# Designing a minibinder against GTP cyclohydrolase 1

A methionine on the target's last helix sits in the middle of this binding site, with a stretch of β-strand to one side and charged residues farther out. The target is GTP cyclohydrolase 1 from Clostridium botulinum, and the binder is a helical protein of 91 residues.

Target sequence: MAIDVKAIEEHIRGILIALGDNPEREGLKDTPKRVAKMYEEVFKGMCYSNDEIAEMFNITFEDDLCINDNENDMVFMKEIEIFSHCEHHLALMYNMKVAIAYIPKGKIIGLSKMARIADMVGRRLQLQERIGSDIAEILQKITGSEDVAVIIEGEHGCMTTRGIKKSGTKTITTTLRGKFNTDPIISNKLMMLYTK

Starting binder: GIEELLEQMETPEQLALAAKVQFQFLFDRARNPFDVKDEEDFFEARRESDEEFSEEIEELVEKGELTPAKAVEKMERIAAKFKKKLEKLSQ

Modelled complex:
Amino acid sequence: MAIDVKAIEEHIRGILIALGDNPEREGLKDTPKRVAKMYEEVFKGMCYSNDEIAEMFNITFEDDLCINDNENDMVFMKEIEIFSHCEHHLALMYNMKVAIAYIPKGKIIGLSKMARIADMVGRRLQLQERIGSDIAEILQKITGSEDVAVIIEGEHGCMTTRGIKKSGTKTITTTLRGKFNTDPIISNKLMMLYTK
Amino acid sequence: GIEELLEQMETPEQLALAAKVQFQFLFDRARNPFDVKDEEDFFEARRESDEEFSEEIEELVEKGELTPAKAVEKMERIAAKFKKKLEKLSQ
């Protein structure tokens, strides 16, 4: 569904009033319009289902060499940078880095498409755990592989209100599907690739 | 086992990251046995356990005391608490 930019503009103006500020002052008079337009961009992923995203990026390649050795043919990409927003307070989740792995079943998706999938899934009101499951679901559909894993590191804006001040206040979440979930040799190989 | 795998890490920071990733793998495996009714309750229990584990690992790193054996000990204790939380939530 499309984002109702005009409705957002009205509601942002109301928020400025509720905060006790003057929405007509020079610094704020265009703020509702700017915020509404920004929301349309940063929440674009809310306009699409996971099936629709899978269809949008469903371009794969054949690679017979990868099929012949499932244990050694893991496709792995890390350091995919995304932003998202926590659904609890609409707070920014930042410095988010996504790593994705799958074991091909004859289809290989391009690395740029994996990054674009992660970006689109992140452009939603989210939980970090749900970002991982959404990416895994989309990749399983595109590649036909049941064997998918996602690792996400992220920092959450609401964490600073608890007085956590040190670097390294990163939340790590994982999603393991198929052999990544059932075979420790495969999940341990993933962990080694991720941590090097 | 997991301890032997963690022994391959070269720095305390790398060891801490590896331990946190391995702990998250336990959450992914645990979800299936108990079929928690509310996805939000599952994620809340997971976050609570992750926060506890992360704080204990970070404390060990700050003290210069983190070892593979201590990381595994913390994992096992906190995972048992998490499993007990899931058993309650699945009813």

Every complex here is a computed model, and every binding outcome is a prediction drawn from such models, not a measurement.

That methionine is the target's Met191. The binder's first two helices gather around it, the second also crosses the target's strand from Ile172 to Leu176, and the third reaches toward the target's Glu129. Each mutant is made from the best design so far and compared with it.

## p.Asp28Leu + p.Glu40Asp

The binder's Asp28, in helix 2, hydrogen-bonds to the target's Thr174 and lies against Leu176. Its Glu40, in helix 3, sits near the like-charged target Glu87. The pair seems to diminish predicted affinity sharply and is dropped.

Neither new residue keeps a steady contact, and the binder's Gln14 loses its hydrogen bond to the backbone of target Thr195. Leucine cannot replace the bond to Thr174, a plausible cause, though the two mutations are not separated.

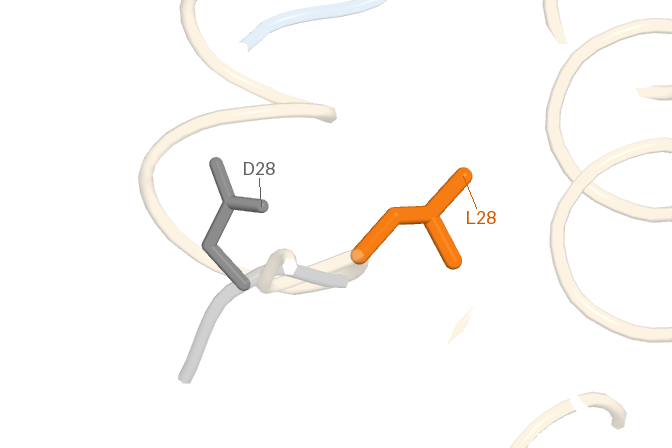
Close-up of p.Asp28Leu with the old binder laid onto the new pose, the old side chain gray and the new one orange; target residues, blue in these views, are too distant to be drawn. Throughout, dashed lines are the polar contacts of just the one model drawn; the text counts only contacts that most of the models share.

## p.Met9Leu + p.Glu55Tyr

The binder's Met9, in the loop after helix 1, rests on the target's Met192, while Glu55 in helix 3 has no lasting contact. Modelled binding is enhanced, and this becomes the best design so far.

Leu9 touches the target's Met192 and Lys196, and Tyr55 stays off the interface. The binder's Ile2 and Leu6 now reach target Met191, although Leu5 leaves it. A compact leucine may seat helix 1 better, but an indirect effect of Tyr55 cannot be excluded.

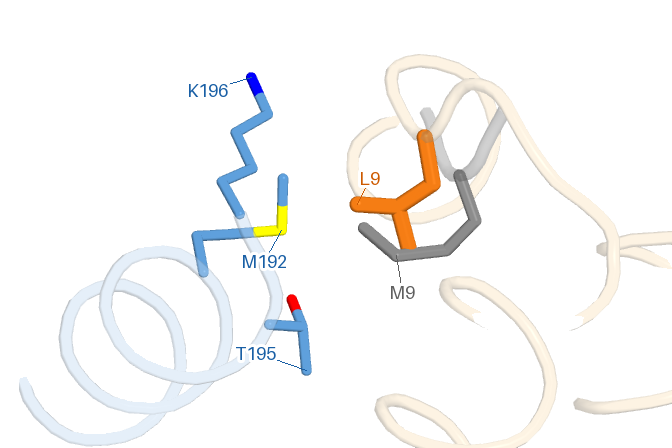
Close-up of p.Met9Leu with target Met192, Thr195 and Lys196.

## p.Gln14Glu

Early in helix 2, the binder's Gln14 only grazes the target's Thr195 and Lys196. The variant is predicted to bind worse and is set aside.

Glu14 lies against Thr195 and forms no salt bridge with Lys196. Perhaps a charge is costly to shield from water here, but the contacts give no clear explanation.

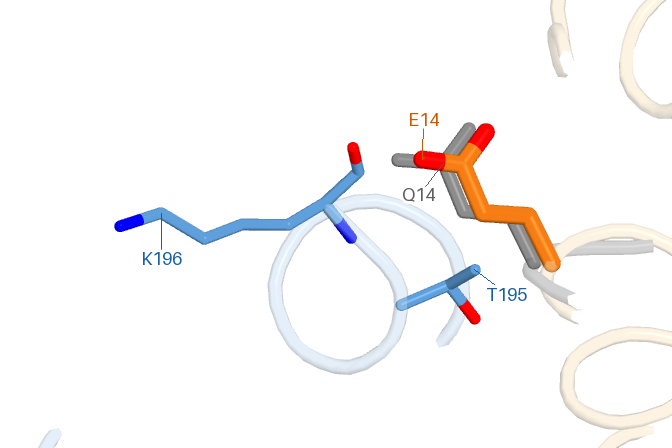
Close-up of p.Gln14Glu with target Thr195 and Lys196.

## p.Leu5Pro + p.Val21Lys

The binder's Leu5, in helix 1, leans on the target's Asn188, and Val21, in helix 2, nestles among target Ile151, Met191 and Tyr194. Predicted affinity falls steeply, and the mutant is discarded.

The model cannot place this binder reliably. Proline tends to break a helix, and lysine brings charge into a hydrophobic patch, so either could be responsible.

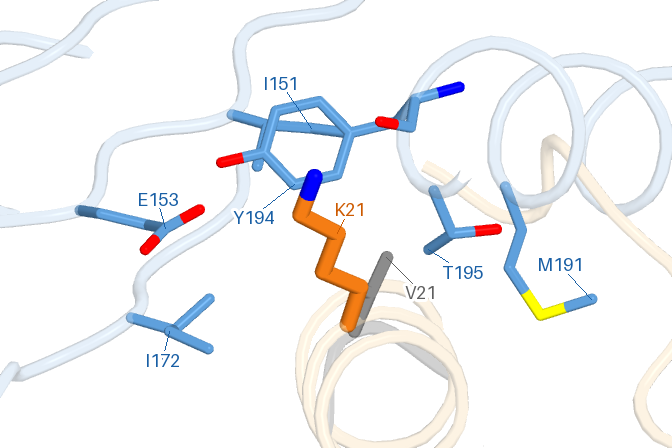
Close-up of p.Val21Lys, laid onto the earlier design's pose, with target Ile151, Glu153, Ile172, Met191, Tyr194 and Thr195.

## p.Gln8Leu + p.Leu17Lys + p.Arg29Asn + p.Glu44Ala

The binder's Gln8 brushes the target's Met192 and Lys196, and its Leu17 covers target Tyr194 and Thr195. Its Arg29 hydrogen-bonds to target Ser187 and the backbone of Asn181, while Glu44 has no steady partner. Together the mutations seem to diminish predicted affinity, and none is kept.

Leu8 meets the target's Met192, Lys17 forms a salt bridge with Glu153, Asn29 merely touches Asn181, and Ala44 stays clear. The new contacts may not repay the lost hydrophobic cover and hydrogen bonds.

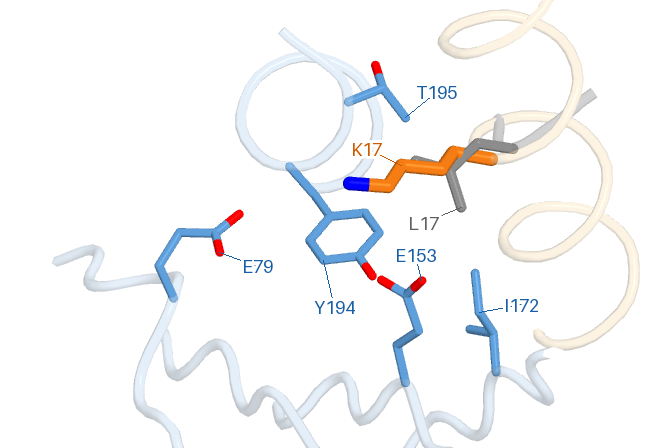
Close-up of p.Leu17Lys with target Glu79, Glu153, Ile172, Tyr194 and Thr195.

## p.Phe25His + p.Asp28Asn

The binder's Phe25 lies between the target's strand and helix, against Thr174, Leu176, Ser187, Leu190 and Met191. One turn along, Asp28 bonds to target Thr174. Modelled binding is severely impaired, and the pair is rejected.

No dependable binding mode emerges. Histidine is smaller and more polar than this largely hydrophobic pocket probably prefers, though losing the carboxylate at 28 may also matter.

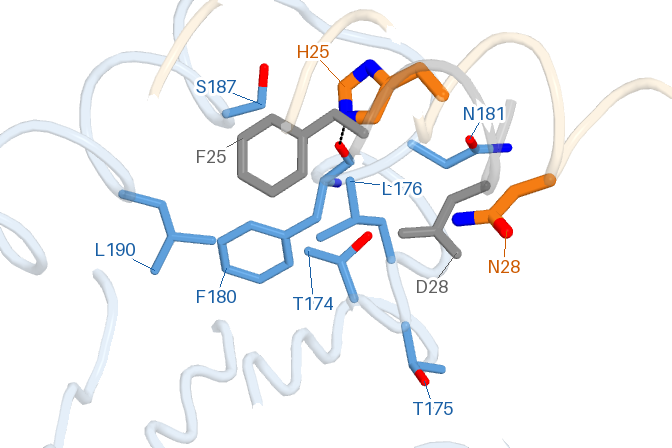
Close-up of p.Phe25His + p.Asp28Asn with target Thr174, Thr175, Leu176, Phe180, Asn181, Ser187 and Leu190.

## p.Leu9Phe + p.Gln14Glu

The binder's Leu9 sits against the target's Met192 and Lys196, with Gln14 skimming Thr195 and Lys196 nearby. This variant is predicted to bind much worse and is not kept.

Phe9 spreads onto the target's Met191 and Thr195, while Glu14 hardly reaches Thr195. The binder's Ile2 and Leu6 lose Met191, and its Ala18 loses Thr195. The ring may displace its neighbors, adding to the cost already seen for Glu14.

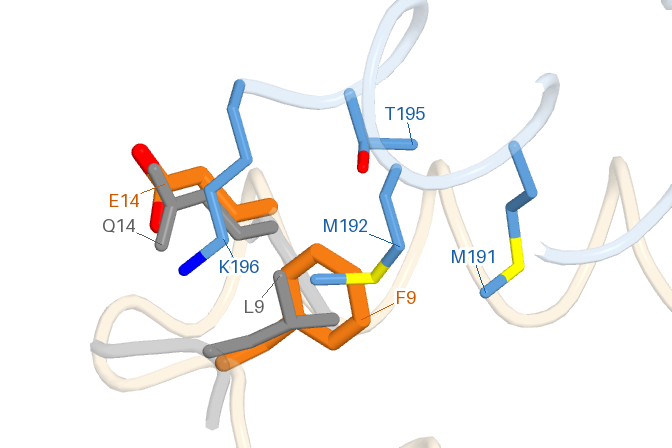
Close-up of p.Leu9Phe + p.Gln14Glu with target Met191, Met192, Thr195 and Lys196.

## p.Arg46Lys

The binder's Arg46, in helix 3, makes only glancing contact with the target's Glu129. Predicted affinity goes up, and the mutation is carried forward.

Lys46 keeps the positive charge and touches Glu129 just as lightly, so the contacts do not account for the gain.

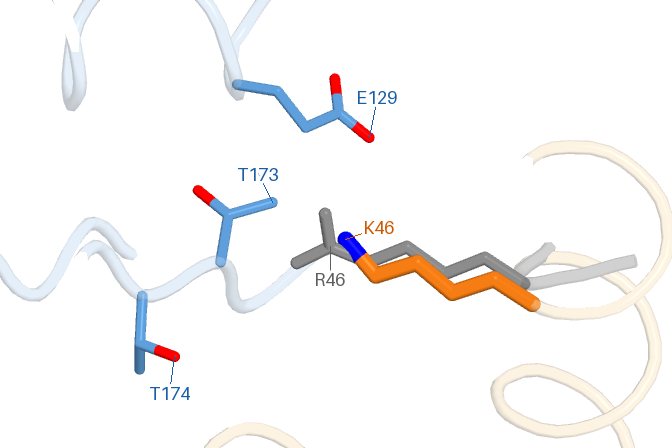
Close-up of p.Arg46Lys with target Glu129, Thr173 and Thr174.

## p.Gln24Val

The binder's Gln24, in helix 2, lies across the target's strand at Ile172 and Thr174. Valine here seems to diminish predicted affinity greatly and is dropped.

Val24 touches both and adds Thr173, but the binder's Asp28 packs less against target Thr174, and its Arg29 loses the backbone bond to Asn181. An exposed strand probably prefers an amide, which can hydrogen-bond to it as Gln24 does in the starting model.

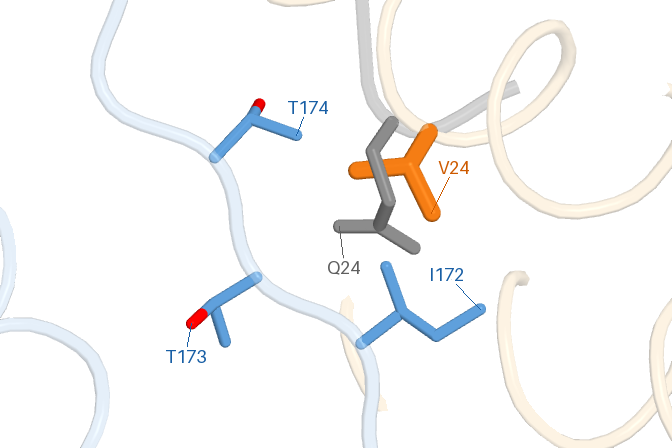
Close-up of p.Gln24Val with target Ile172, Thr173 and Thr174.

## p.Leu9Phe

The binder's Leu9, now touching target Met192, Thr195 and Lys196, is changed on its own. The predicted result is a large impairment, so leucine stays.

Phe9 gains the target's Met191 but gives up Lys196, and again the binder's Leu6 and Ala18 lose Met191 and Thr195, respectively. The ring is thus costly even without Glu14, probably through crowding.

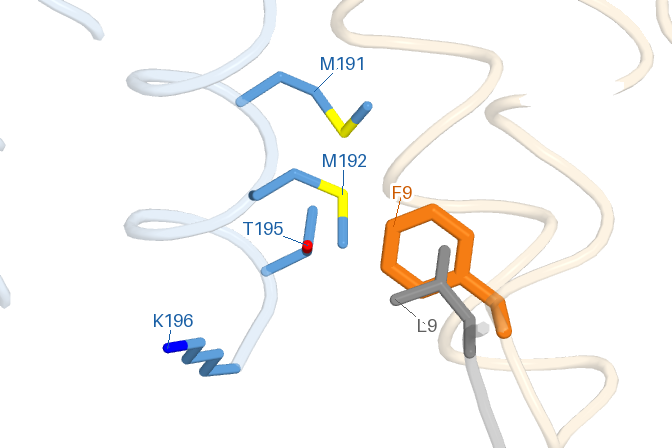
Close-up of p.Leu9Phe with target Met191, Met192, Thr195 and Lys196.

## p.Gln24Leu

The binder's Gln24, resting on target Ile172 and Thr174, is replaced by leucine. The variant is predicted to bind far worse and is discarded.

Leu24 keeps both contacts, but the binder's Gln22 slips off target Met191 and its Asp28 again packs less against Thr174. Leucine suits a helix better than valine yet also fares badly, which points to the missing amide.

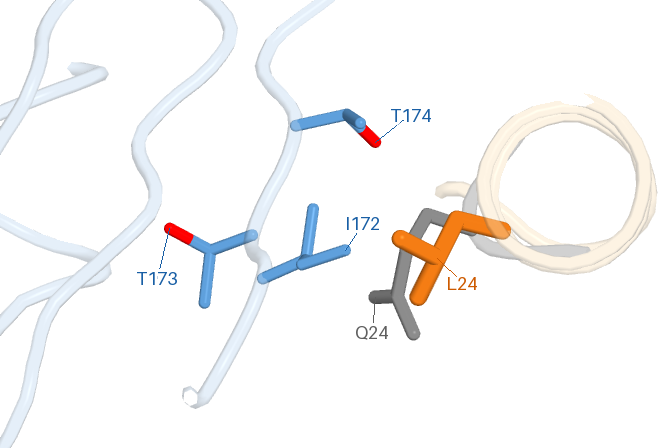
Close-up of p.Gln24Leu with target Ile172, Thr173 and Thr174.

## p.Asp28Ile

The binder's Asp28 hydrogen-bonds to target Thr174 and packs against it and Leu176. With isoleucine, predicted affinity drops heavily, so aspartate is retained.

Ile28 preserves the packing but not the hydrogen bond. Since the mutants containing Leu28 and Asn28 also fare badly, the carboxylate itself may be what counts, although only isoleucine is tested alone.

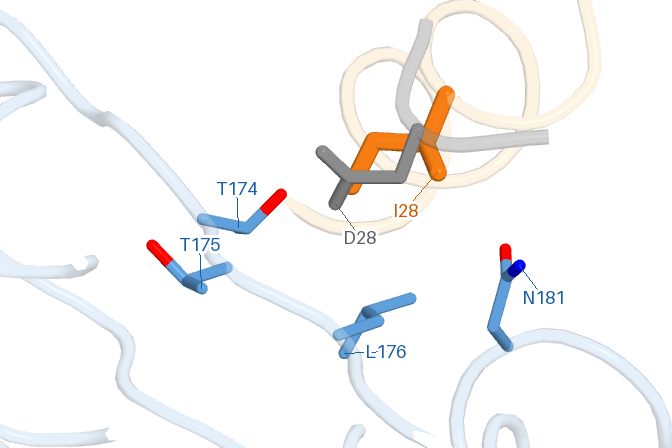
Close-up of p.Asp28Ile with target Thr174, Thr175, Leu176 and Asn181.

## p.Leu5Pro + p.Ala18Leu

The binder's Leu5 contacts target Asn188, and its Ala18, in helix 2, fits closely against target Met191 and Thr195. These mutations seem to diminish predicted affinity drastically and are dropped.

The binder's placement becomes uncertain, as in the earlier Pro5 mutant. Proline may suffice to explain that, though leucine could also be too bulky for alanine's space.

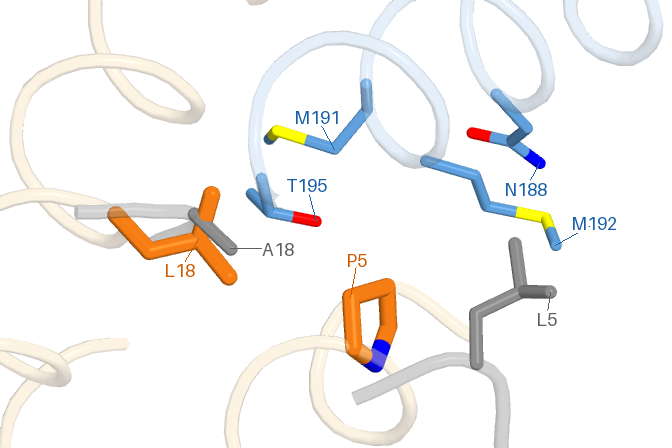
Close-up of p.Leu5Pro + p.Ala18Leu with target Asn188, Met191, Met192 and Thr195.

## p.Leu5Tyr + p.Phe25Arg + p.Arg29Lys + p.Tyr55Lys

The binder's Leu5 touches target Asn188, Phe25 occupies the pocket by target Leu176 and Leu190, and Arg29 bonds to target Asn181 and Ser187. Its Tyr55 is off the interface. Modelled binding suffers badly, and the set is rejected.

No trustworthy complex results. Charge in the Phe25 pocket is the likeliest culprit, but the other mutations may contribute.

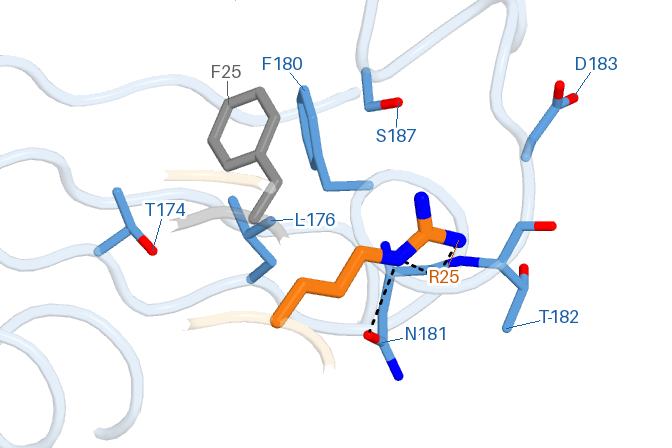
Close-up of p.Phe25Arg with target Thr174, Leu176, Phe180, Asn181, Thr182, Asp183 and Ser187.

## p.Leu6Phe + p.Glu10Asp + p.Pro33Gly + p.Asp35Gly

The binder's Leu6, in helix 1, rests on target Met191. Its Pro33, closing helix 2, and the loop residues Glu10 and Asp35 make no steady contact. The variant is predicted to bind better and becomes the best design so far.

Phe6 stays on Met191, the other new residues remain clear of the target, and the binder's Arg29 now packs against target Asn181. Aromatic rings pair well with methionine, and the glycines may let the end of helix 2 relax, but no single mutation can be credited.

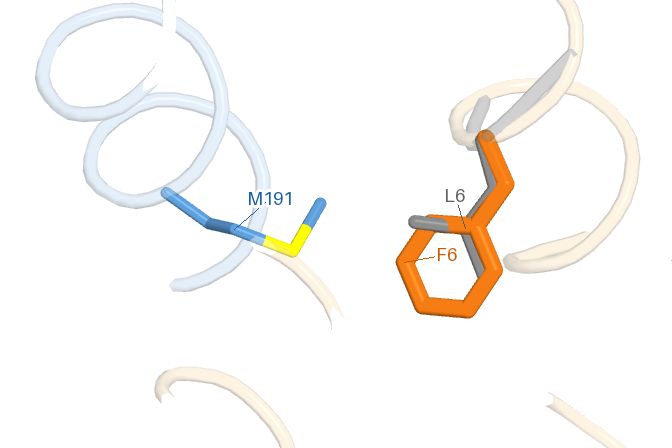
Close-up of p.Leu6Phe with target Met191.

## p.Val21Ser + p.Phe25Tyr

The binder's Val21 touches target Met191 and Tyr194, beside Phe25 in its pocket. Predicted affinity goes down sharply, and neither mutation is kept.

The model finds no convincing placement. Each mutation puts a hydroxyl into the hydrophobic center of the interface, consistent with the other polar replacements at these positions faring badly.

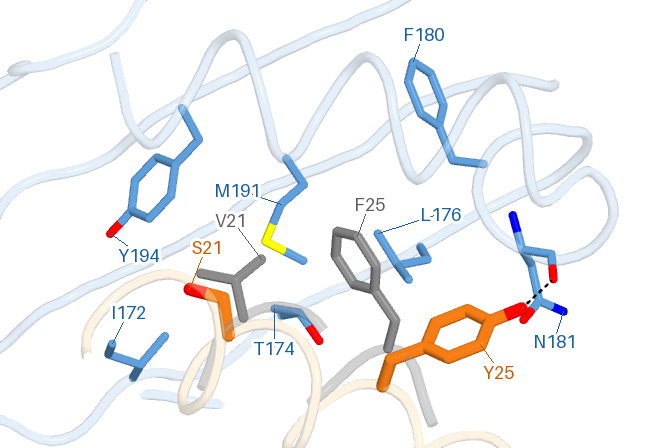
Close-up of p.Val21Ser + p.Phe25Tyr with target Ile172, Thr174, Leu176, Phe180, Asn181, Met191 and Tyr194.

## p.Phe27Met + p.Phe43Trp

Neither the binder's Phe27, in helix 2, nor its Phe43, in helix 3, holds a steady target contact at this stage. The pair seems to enhance predicted affinity and is carried forward.

Met27 stays off the interface, whereas Trp43 lies against the target's Leu127, Glu129 and Arg130. The binder's Gln24 bonds to the backbone of target Ile172 and Thr174, and its Phe25 reaches Ile151, though Arg29 gives up its backbone bonds. The larger indole plausibly anchors helix 3, but Met27 may share the credit.

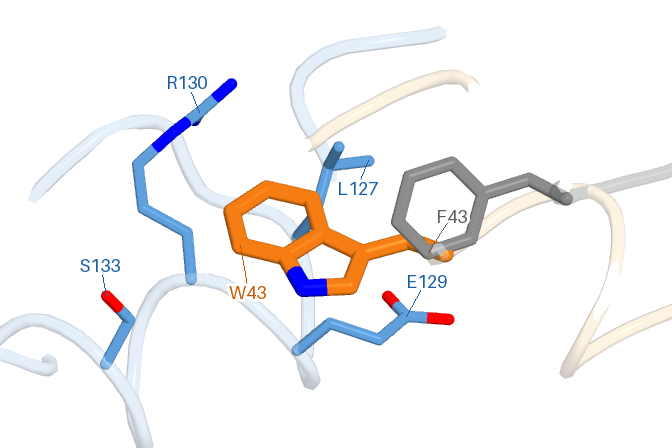
Close-up of p.Phe43Trp with target Leu127, Glu129, Arg130 and Ser133.

## The resulting design

The best design overall carries p.Leu6Phe + p.Met9Leu + p.Glu10Asp + p.Phe27Met + p.Pro33Gly + p.Asp35Gly + p.Phe43Trp + p.Arg46Lys + p.Glu55Tyr. It is predicted to bind far better than the starting binder, and its interface is modelled with confidence.

Final binder: GIEELFEQLDTPEQLALAAKVQFQFLMDRARNGFGVKDEEDFWEAKRESDEEFSYEIEELVEKGELTPAKAVEKMERIAAKFKKKLEKLSQ

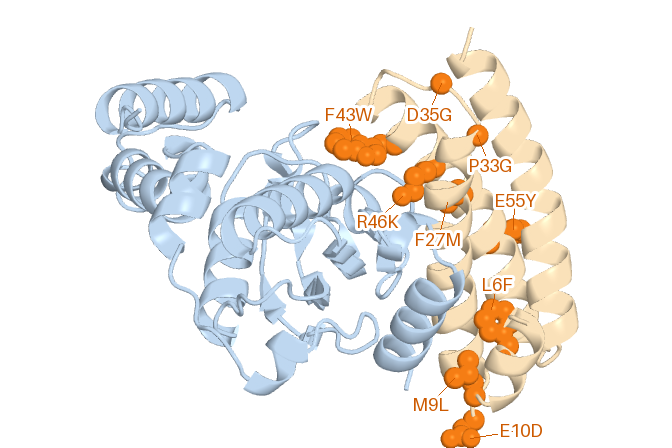
The whole final complex, with the target pale blue, the binder pale orange and the side chains that differ from the start as orange spheres.

## What this target wants

The predictions favor a closely fitted hydrophobic center around the target's Met191, supplied by the binder's Phe6, Ala18, Val21 and Phe25 and flanked by Leu5, Leu9 and Leu17. Along the target's strand they favor polar partners: the binder's Gln24 for the backbone of Ile172 and Thr174, and its Asp28 for Thr174. Just beyond, the binder's Arg29 and Asn32 bond to target Ser187 and Asn181, respectively.

On helix 3, the favored design has a large aromatic at 43 against the target's Leu127, Glu129 and Arg130. Lysine is preferred to arginine at 46 and, in the final model, bonds to the backbone of target Thr174. Salt bridges join binder Arg47 to target Glu129 and binder Glu40 to target Arg130.

The predictions argue against phenylalanine at binder position 9, glutamate at 14, and aliphatic side chains at 24 or 28. From combined mutants only, they also discourage proline at 5 and polar or charged residues at 21 and 25. A side chain that touches more of the target is not necessarily favored, especially if it costs its neighbors their contacts.